Side-chain replacements in a nanobody against a MarR family regulator

The target was a MarR family DNA-binding transcriptional regulator from Acetobacteraceae: MVVHNGRNTRHDSPQSVALSLHAHAEAVAALHLTGLRRQFEAIRDIFGQDPPHRSREGLWVALEVLLAHLRGEQIAQRDLVVRANGLLSAPTLSRVVVALERQGLVTSKLAPGHARLKVLHPTKRALDILTARAEEAFGDFAKIMVSLEERLANKTEQPIEDGHPP

The starting nanobody, numbered sequentially along its chain, was: QVQLVESGGGLVQAGGSLRLSCAASGFTDNLYHMYWYRQAPGKEREWVAAINIYTDSTRYADSVKGRFTISRDNAKNTVYLQMNSLKPEDTAVYYCNVWIYVDDYTSDNYWGQGTQVTVSA

Predicted structure:
Amino acid sequence: MVVHNGRNTRHDSPQSVALSLHAHAEAVAALHLTGLRRQFEAIRDIFGQDPPHRSREGLWVALEVLLAHLRGEQIAQRDLVVRANGLLSAPTLSRVVVALERQGLVTSKLAPGHARLKVLHPTKRALDILTARAEEAFGDFAKIMVSLEERLANKTEQPIEDGHPP
Amino acid sequence: QVQLVESGGGLVQAGGSLRLSCAASGFTDNLYHMYWYRQAPGKEREWVAAINIYTDSTRYADSVKGRFTISRDNAKNTVYLQMNSLKPEDTAVYYCNVWIYVDDYTSDNYWGQGTQVTVSA
């Protein structure tokens, strides 16, 4: 990063470094808040106004199934256990999948030739809900990145006083 | 009545080519994805290639990228798998799989009976 109107002897003054750190911290915080808001919206769109206790786990499963679907990849219930990496137990994931099936969001089917391979696909309802806001969500994240770039480019905001530079 | 019929399998030497076909019949305009899978003896069935019926977007497993091409006939519910530069490890029964929307709350899938591909060294 280059400091606007900076001197060639040192390109990073203490004030410039502090402004850069704050601009990045602001952008990171905005990304987290945007992500949380989008998660709350998705949970409400999926589960309604009174989401169940495991609604975040439900959203995670729905998104894993959706992502595999969009990629044309097979995903089975046992793959969710592996991907959870100990954060969610197999019985909990099974109950979440059952709940998503009851809500009309996921369908599970046994693949022929392997009695325990349950393949998971999203329903049309889940696909419609989870993708409806995709361009808007991308736009929100993109705005944060553009704002960061503009803030870093405009670090020489002048004081309110009309003083002459030395 | 829903039916999937695969054809085009056979015996081929390594480096050779085959073209598989899967004809889907008995579906209304509710078909959204068509897939090719394969299953070697003693192994689990694995995904090979996919095509989105609405966008014609395609995806491939890493093991077949650059060698296999999935395509479809726009006028038919028929999917093809062009397999080039075949290797002995491509030996398997190849299955067509389709997914449909039954309604807004339910999806379902159907499998064909499979077609054998054998690649000799």

All structures and outcomes here came from computational prediction and have not been tested experimentally.

1. T106S, in the binder's CDR3, gave a better predicted binder than the starting design. Serine lacks threonine's methyl group, but both residues only grazed target T107 and T123, so the contacts did not explain the gain. This variant became the template, meaning the best design so far, on which the next variant was built and against which it was judged.

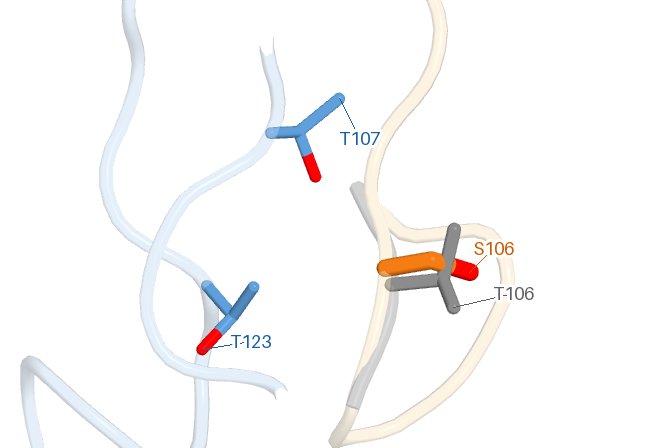
T106S beside target T107 and T123, with the old side chain in gray, the new one in orange and target residues in blue. In every panel, a dashed line is a polar contact in that particular model; a bond that most other predictions lack is treated as absent in the text.

2. With N109Y in CDR3, the modelled interface improved. Asparagine had rested against target K109. Tyrosine kept that contact, extended to P112 and H121, and hydrogen-bonded to Q74 and H121. A broad ring with a polar tip probably suited this mix of packing surfaces and polar partners. The pose also shifted: binder H33 gained hydrogen bonds to the target backbone at L70 and G72, while binder E44 and R59 lost their salt bridges to target R78 and E73. Y109 joined the template.

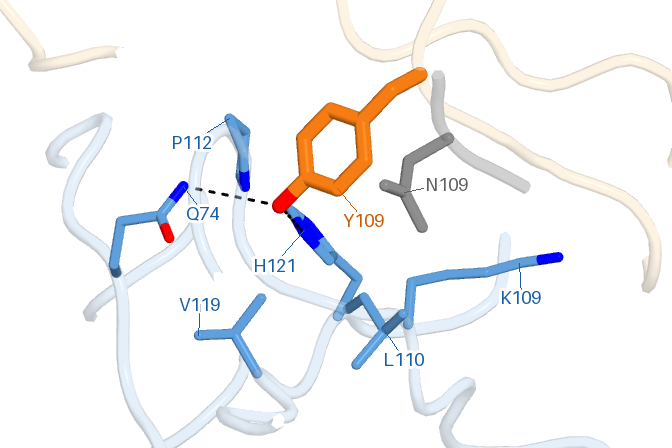
N109Y among target Q74, K109, L110, P112, V119 and H121.

3. The CDR3 replacements Y101T, D103Q and Y105F together made a poorer predicted binder. Threonine at 101 still reached target T123, K124 and L127, but gave up tyrosine's packing on H69 and P122 and its hydrogen bond to the P122 backbone. F105 lost the contacts with target G104 and R125, while position 103 stayed marginal. Binder D104 also lost its backbone hydrogen bonds to target K124 and R125. This stretch of the loop seemed to have loosened, though no single replacement could be blamed.

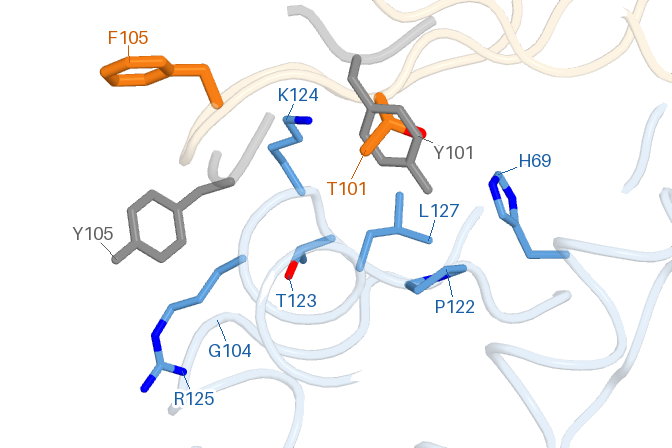
Y101T and Y105F with target H69, G104, P122, T123, K124, R125 and L127.

4. W99S, D104Q and Y109M, all in CDR3, were predicted to destabilize the complex severely. The variant could not be placed reliably on the target. In the template, W99 and Y109 both lay against target K109 and H121, so removing both rings was a plausible cause. D104 had bonded through its backbone, which glutamine could in principle also do.

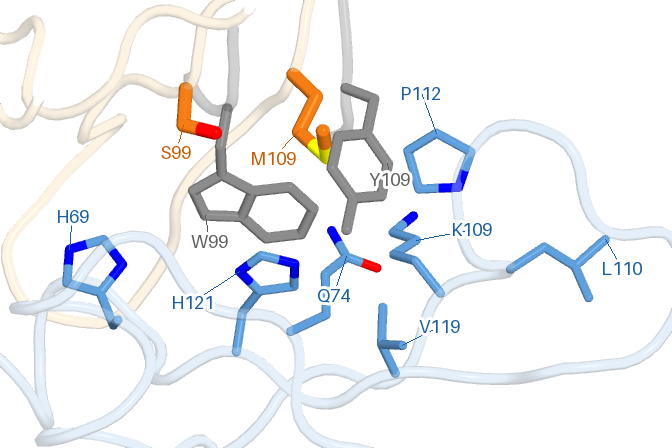
Y109M and W99S, laid onto the earlier design's pose, near target Q74, K109, P112 and H121.

5. The modelled interface deteriorated sharply with Y32W and Y35H in CDR1 plus Y109K in CDR3. No dependable binding position emerged. The original tyrosines had covered target H69 and L127 (from Y32), G72 (from Y35) and the patch around H121 (from Y109). The new lysine might have been repelled by target K109, but its effect could not be separated from the CDR1 changes.

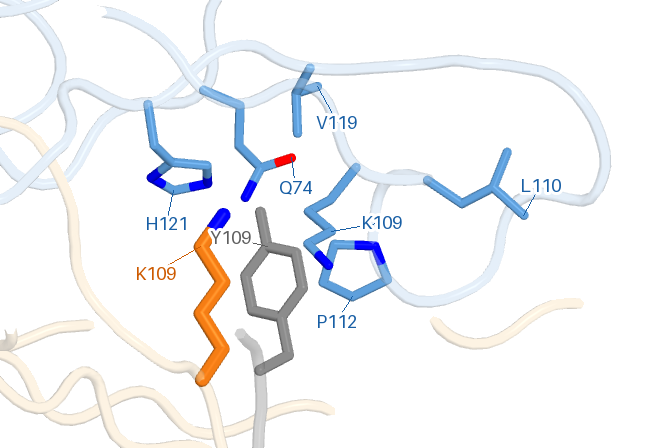
Y109K, laid onto the earlier design's pose, with target Q74, K109, L110, P112, V119 and H121.

6. Y35E in CDR1 left predicted binding about the same. Tyrosine had leaned on target G72, whereas glutamate packed against Q74 and hydrogen-bonded to it. In the shifted pose, binder Y32 and N52 gained hydrogen bonds to target H121 and the H69 backbone, while binder H33 lost those to the L70 and G72 backbone. The gains and losses apparently cancelled, and the template kept Y35.

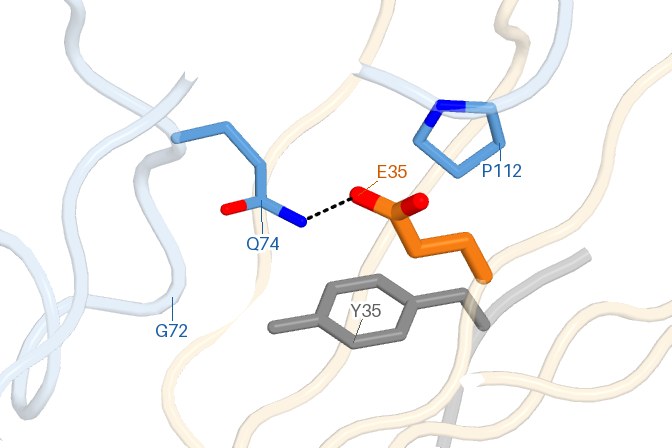
Y35E near target G72, Q74 and P112.

7. Y101L in CDR3 produced a far poorer predicted binder. Tyrosine had spanned target H69 and the stretch from P122 to L127, and with leucine the complex had no trustworthy arrangement. A branched aliphatic group was evidently a poor substitute for the flat ring. Lost bulk was unlikely to be the whole reason, since the smaller threonine in variant 3 had still allowed a pose.

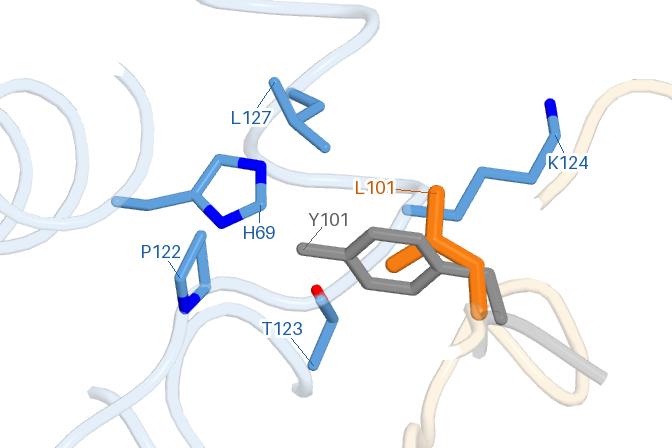
Y101L with target H69, P122, T123, K124 and L127.

8. Combining Y32Q in CDR1 with W99L and Y109V in CDR3 was predicted to destabilize the complex greatly. How this variant would sit on the target was unresolved. It removed the ring lying on target H69 and L127, along with both rings on K109 and H121. Leucine and valine are hydrophobic but offer less flat surface, which may have mattered, although the individual costs were unknown.

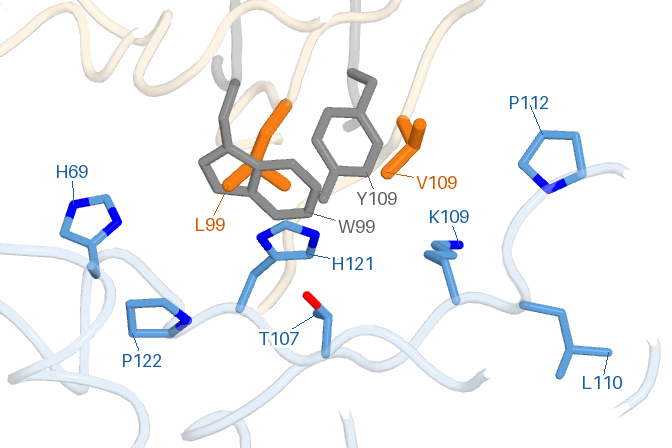
Y109V and W99L near target H69, T107, K109, P112 and H121.

9. T28I and L31I in CDR1, together with S107G in CDR3, improved the modelled interface. Neither CDR1 position had a stable target contact before or after. Serine had brushed target T107 and K109, and glycine brushed only K109, while binder W99 gained packing on target T107. Glycine may have let the loop settle more comfortably, but it was not tested alone. All three replacements entered the template.

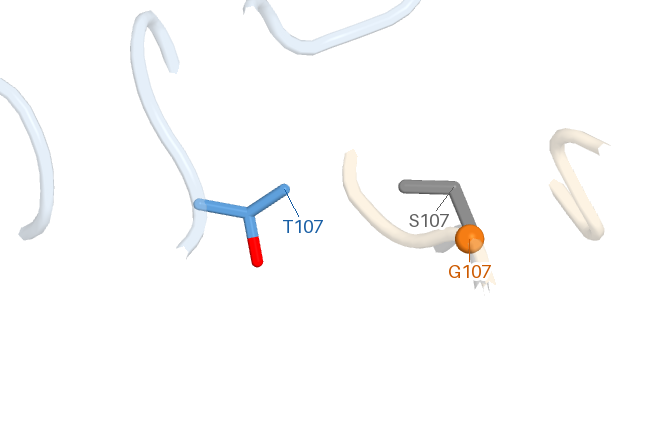
S107G beside target T107.

10. I53V in CDR2 made little difference to predicted binding. Neither side chain engaged the target consistently, so trimming a carbon had no contact to disturb. The template retained isoleucine.

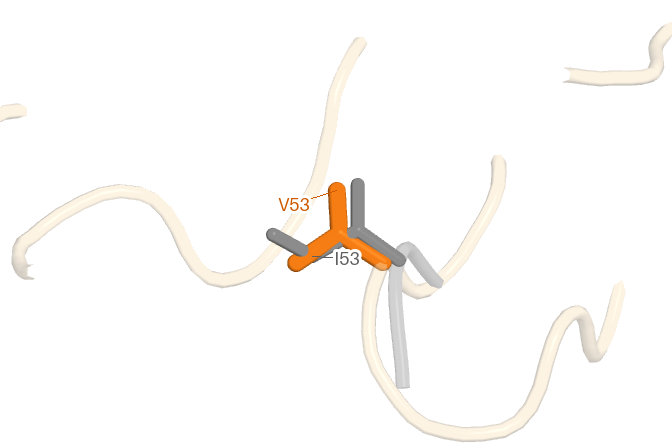
I53V, with no target residue close enough to be drawn.

11. After D29E in CDR1, the modelled interface was essentially unchanged. The longer side chain kept the negative charge and, like aspartate, found no lasting partner on the target. It was not carried forward.

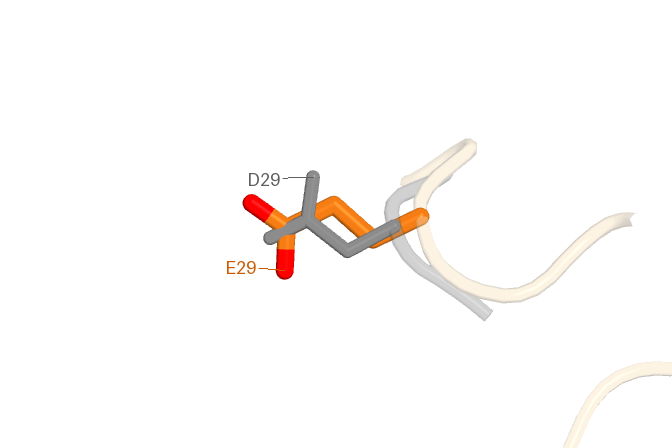
D29E, shown without target residues because none lay near enough.

12. Y109D in CDR3 gave a much poorer predicted binder. The complex could no longer be modelled with confidence. Aspartate could not reproduce the ring's coverage of target K109, P112 and H121, and the nearby lysine did not rescue it. Because the similarly sized asparagine had been tolerated earlier, placing a charge against this partly nonpolar patch may have added to the cost.

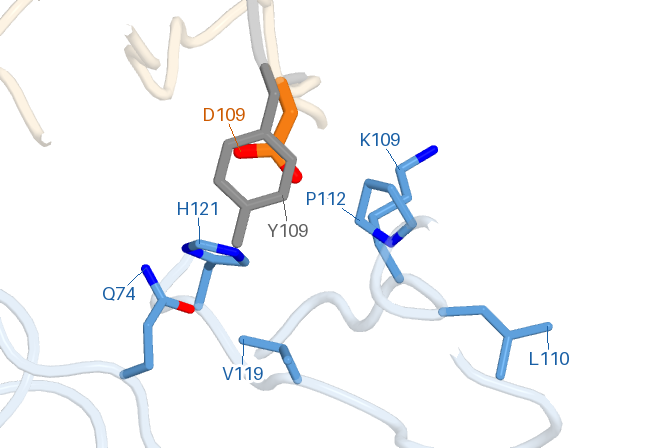
Y109D among target Q74, K109, L110, P112, V119 and H121.

13. Y101F in CDR3 was about as good a predicted binder as the template. Phenylalanine preserved the packing on target H69, P122, T123, K124 and L127, losing only the hydrogen bond to the P122 backbone. Set beside the leucine result, this suggested that the ring mattered much more than the hydroxyl. The template stayed with tyrosine.

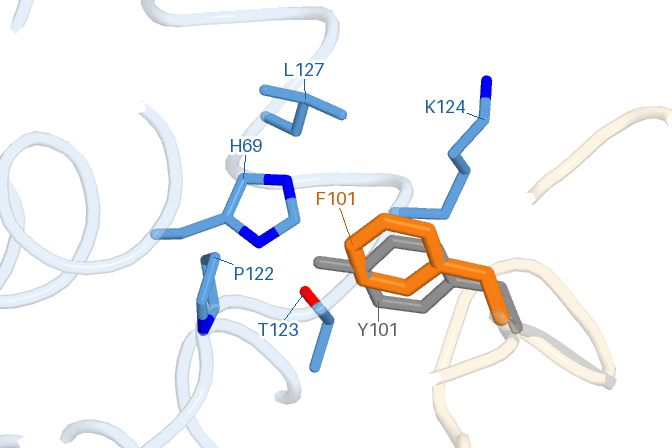
Y101F against target H69, P122, T123, K124 and L127.

14. W99Y in CDR3 had no appreciable effect on the predicted stability of the complex. Tryptophan had covered target T107, K109 and H121. The smaller tyrosine kept only H121, while the backbone of binder G107 gained a hydrogen bond to target K109. An aromatic ring on H121 appeared sufficient, perhaps helped by the new bond. W99 remained in the template.

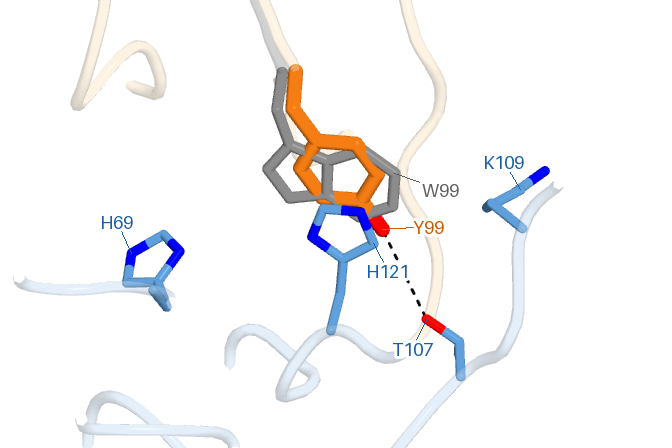
W99Y with target H69, T107, K109 and H121.

15. With H33W in CDR1, N52W in CDR2 and W99S in CDR3, the modelled interface deteriorated drastically. The prediction settled on no credible pose. Binder H33 had hydrogen-bonded to the target backbone at H69, L70 and G72, and N52 had lightly touched L70. Two tryptophans might have crowded that helix end, while serine removed the ring from target H121. Either could have contributed.

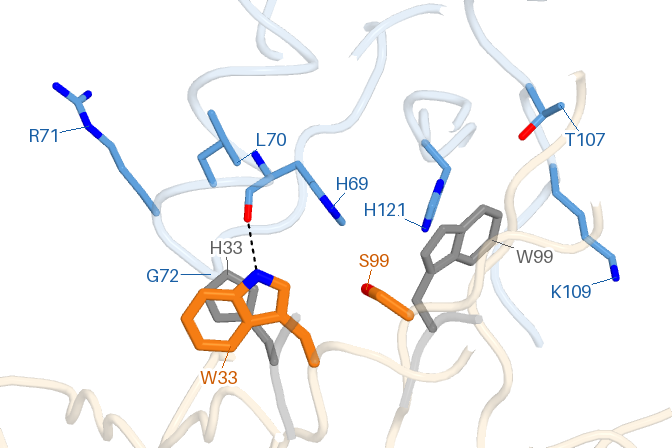
H33W and W99S near target H69, L70, R71, G72, T107, K109 and H121.

16. H33L in CDR1, S57A in CDR2 and I100A in CDR3 were together predicted to stabilize the complex. Leucine gave up histidine's hydrogen bonds and packed only on target H69. A57 gained a contact with target R71 that serine had lacked, and position 100 stayed out of contact. Binder N52 now bonded to the target's H69 backbone and packed on L70, and binder Y32 reached target K124, although binder Y35 let go of G72. CDR2 seemed to take over part of the hold on the helix end, but the gain belonged to the set, which was carried into the template.

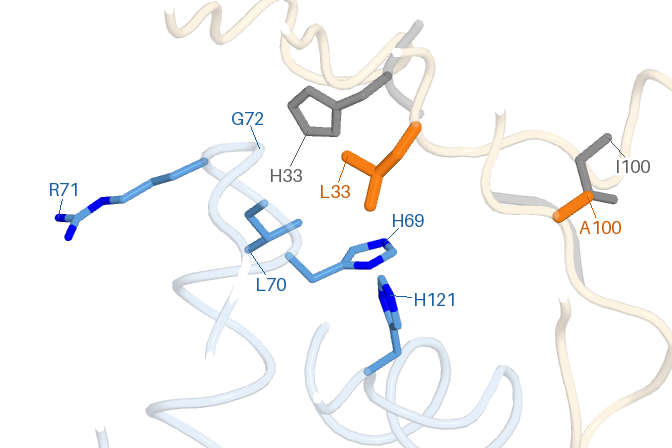
H33L and I100A with target H69, L70, R71, G72 and H121.

17. Y35G in CDR1, T55F in CDR2 and Y109R in CDR3 yielded a far poorer predicted binder. Its position on the target was too uncertain to interpret. Y35 had been peripheral, but T55 had packed on target L70 and bonded to its backbone, which phenylalanine's side chain cannot do. Arginine also put a positive charge where Y109 had lain against target K109. Both were plausible liabilities, and neither was isolated.

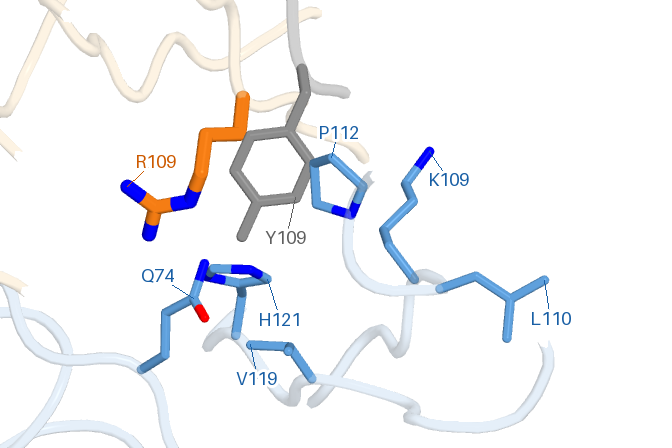
Y109R among target Q74, K109, L110, P112, V119 and H121.

18. G107Q in CDR3 was predicted to destabilize the complex strongly. Where glycine had only skimmed target K109, glutamine packed on T107 and T123 and made a backbone hydrogen bond to K109. Binder Y37 and N52 gained hydrogen bonds too. However, binder Y101 lost its packing on target P122, and binder Y32 and D104 lost their packing and backbone bond, respectively, with target K124. Since serine and glycine had both been tolerated, the larger side chain probably displaced more valuable contacts.

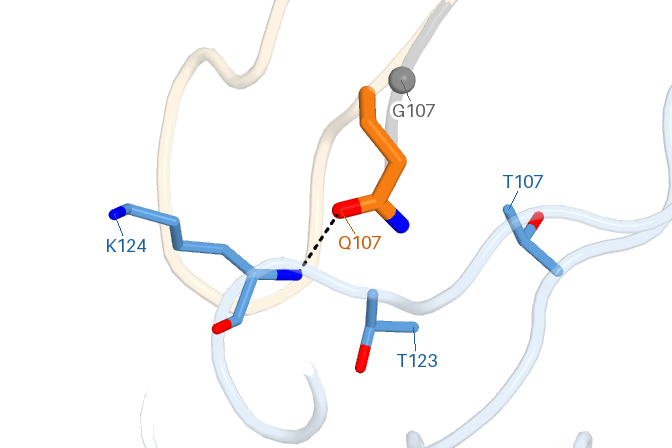
G107Q beside target T107, T123 and K124.

The best design overall was variant 16, a far better predicted binder than the start, with a confidently modelled interface. It carried T28I, L31I, H33L, S57A, I100A, T106S, S107G and N109Y: QVQLVESGGGLVQAGGSLRLSCAASGFIDNIYLMYWYRQAPGKEREWVAAINIYTDATRYADSVKGRFTISRDNAKNTVYLQMNSLKPEDTAVYYCNVWAYVDDYSGDYYWGQGTQVTVSA

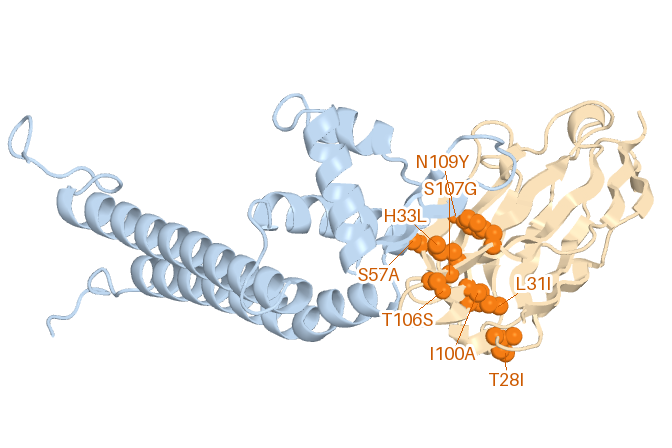
The whole final complex, with the target in pale blue, the binder in pale orange and side chains that differ from the start as orange spheres.

For this target, the predictions favored a set of aromatic side chains in CDR3. Binder position 109 did best with tyrosine, packing on target K109, P112, V119 and H121 and hydrogen-bonding to Q74 and H121. Position 101 accepted tyrosine or phenylalanine against target H69 and P122 to K124, and position 99 accepted tryptophan or tyrosine against H121. Further along the loop, binder D104 paired its backbone with target K124 and R125, Y105 lay on target G104 and R125, and D108 formed a salt bridge with target K109.

Around the target's H69 to E73, the best model used Y32, L33 and A57 for packing, the small polar N52 and T55 for hydrogen bonds to the target backbone, and R59 for a salt bridge to E73. Support for these choices was weaker, as none was tested alone.

The predictions favored keeping binder position 107 small and avoiding glutamine there, leucine at 101 and aspartate at 109. Every combination that removed a ring from 99, 101 or 109 also fared worse, and extra contacts elsewhere did not reliably make up for losing those along target P122 to R125.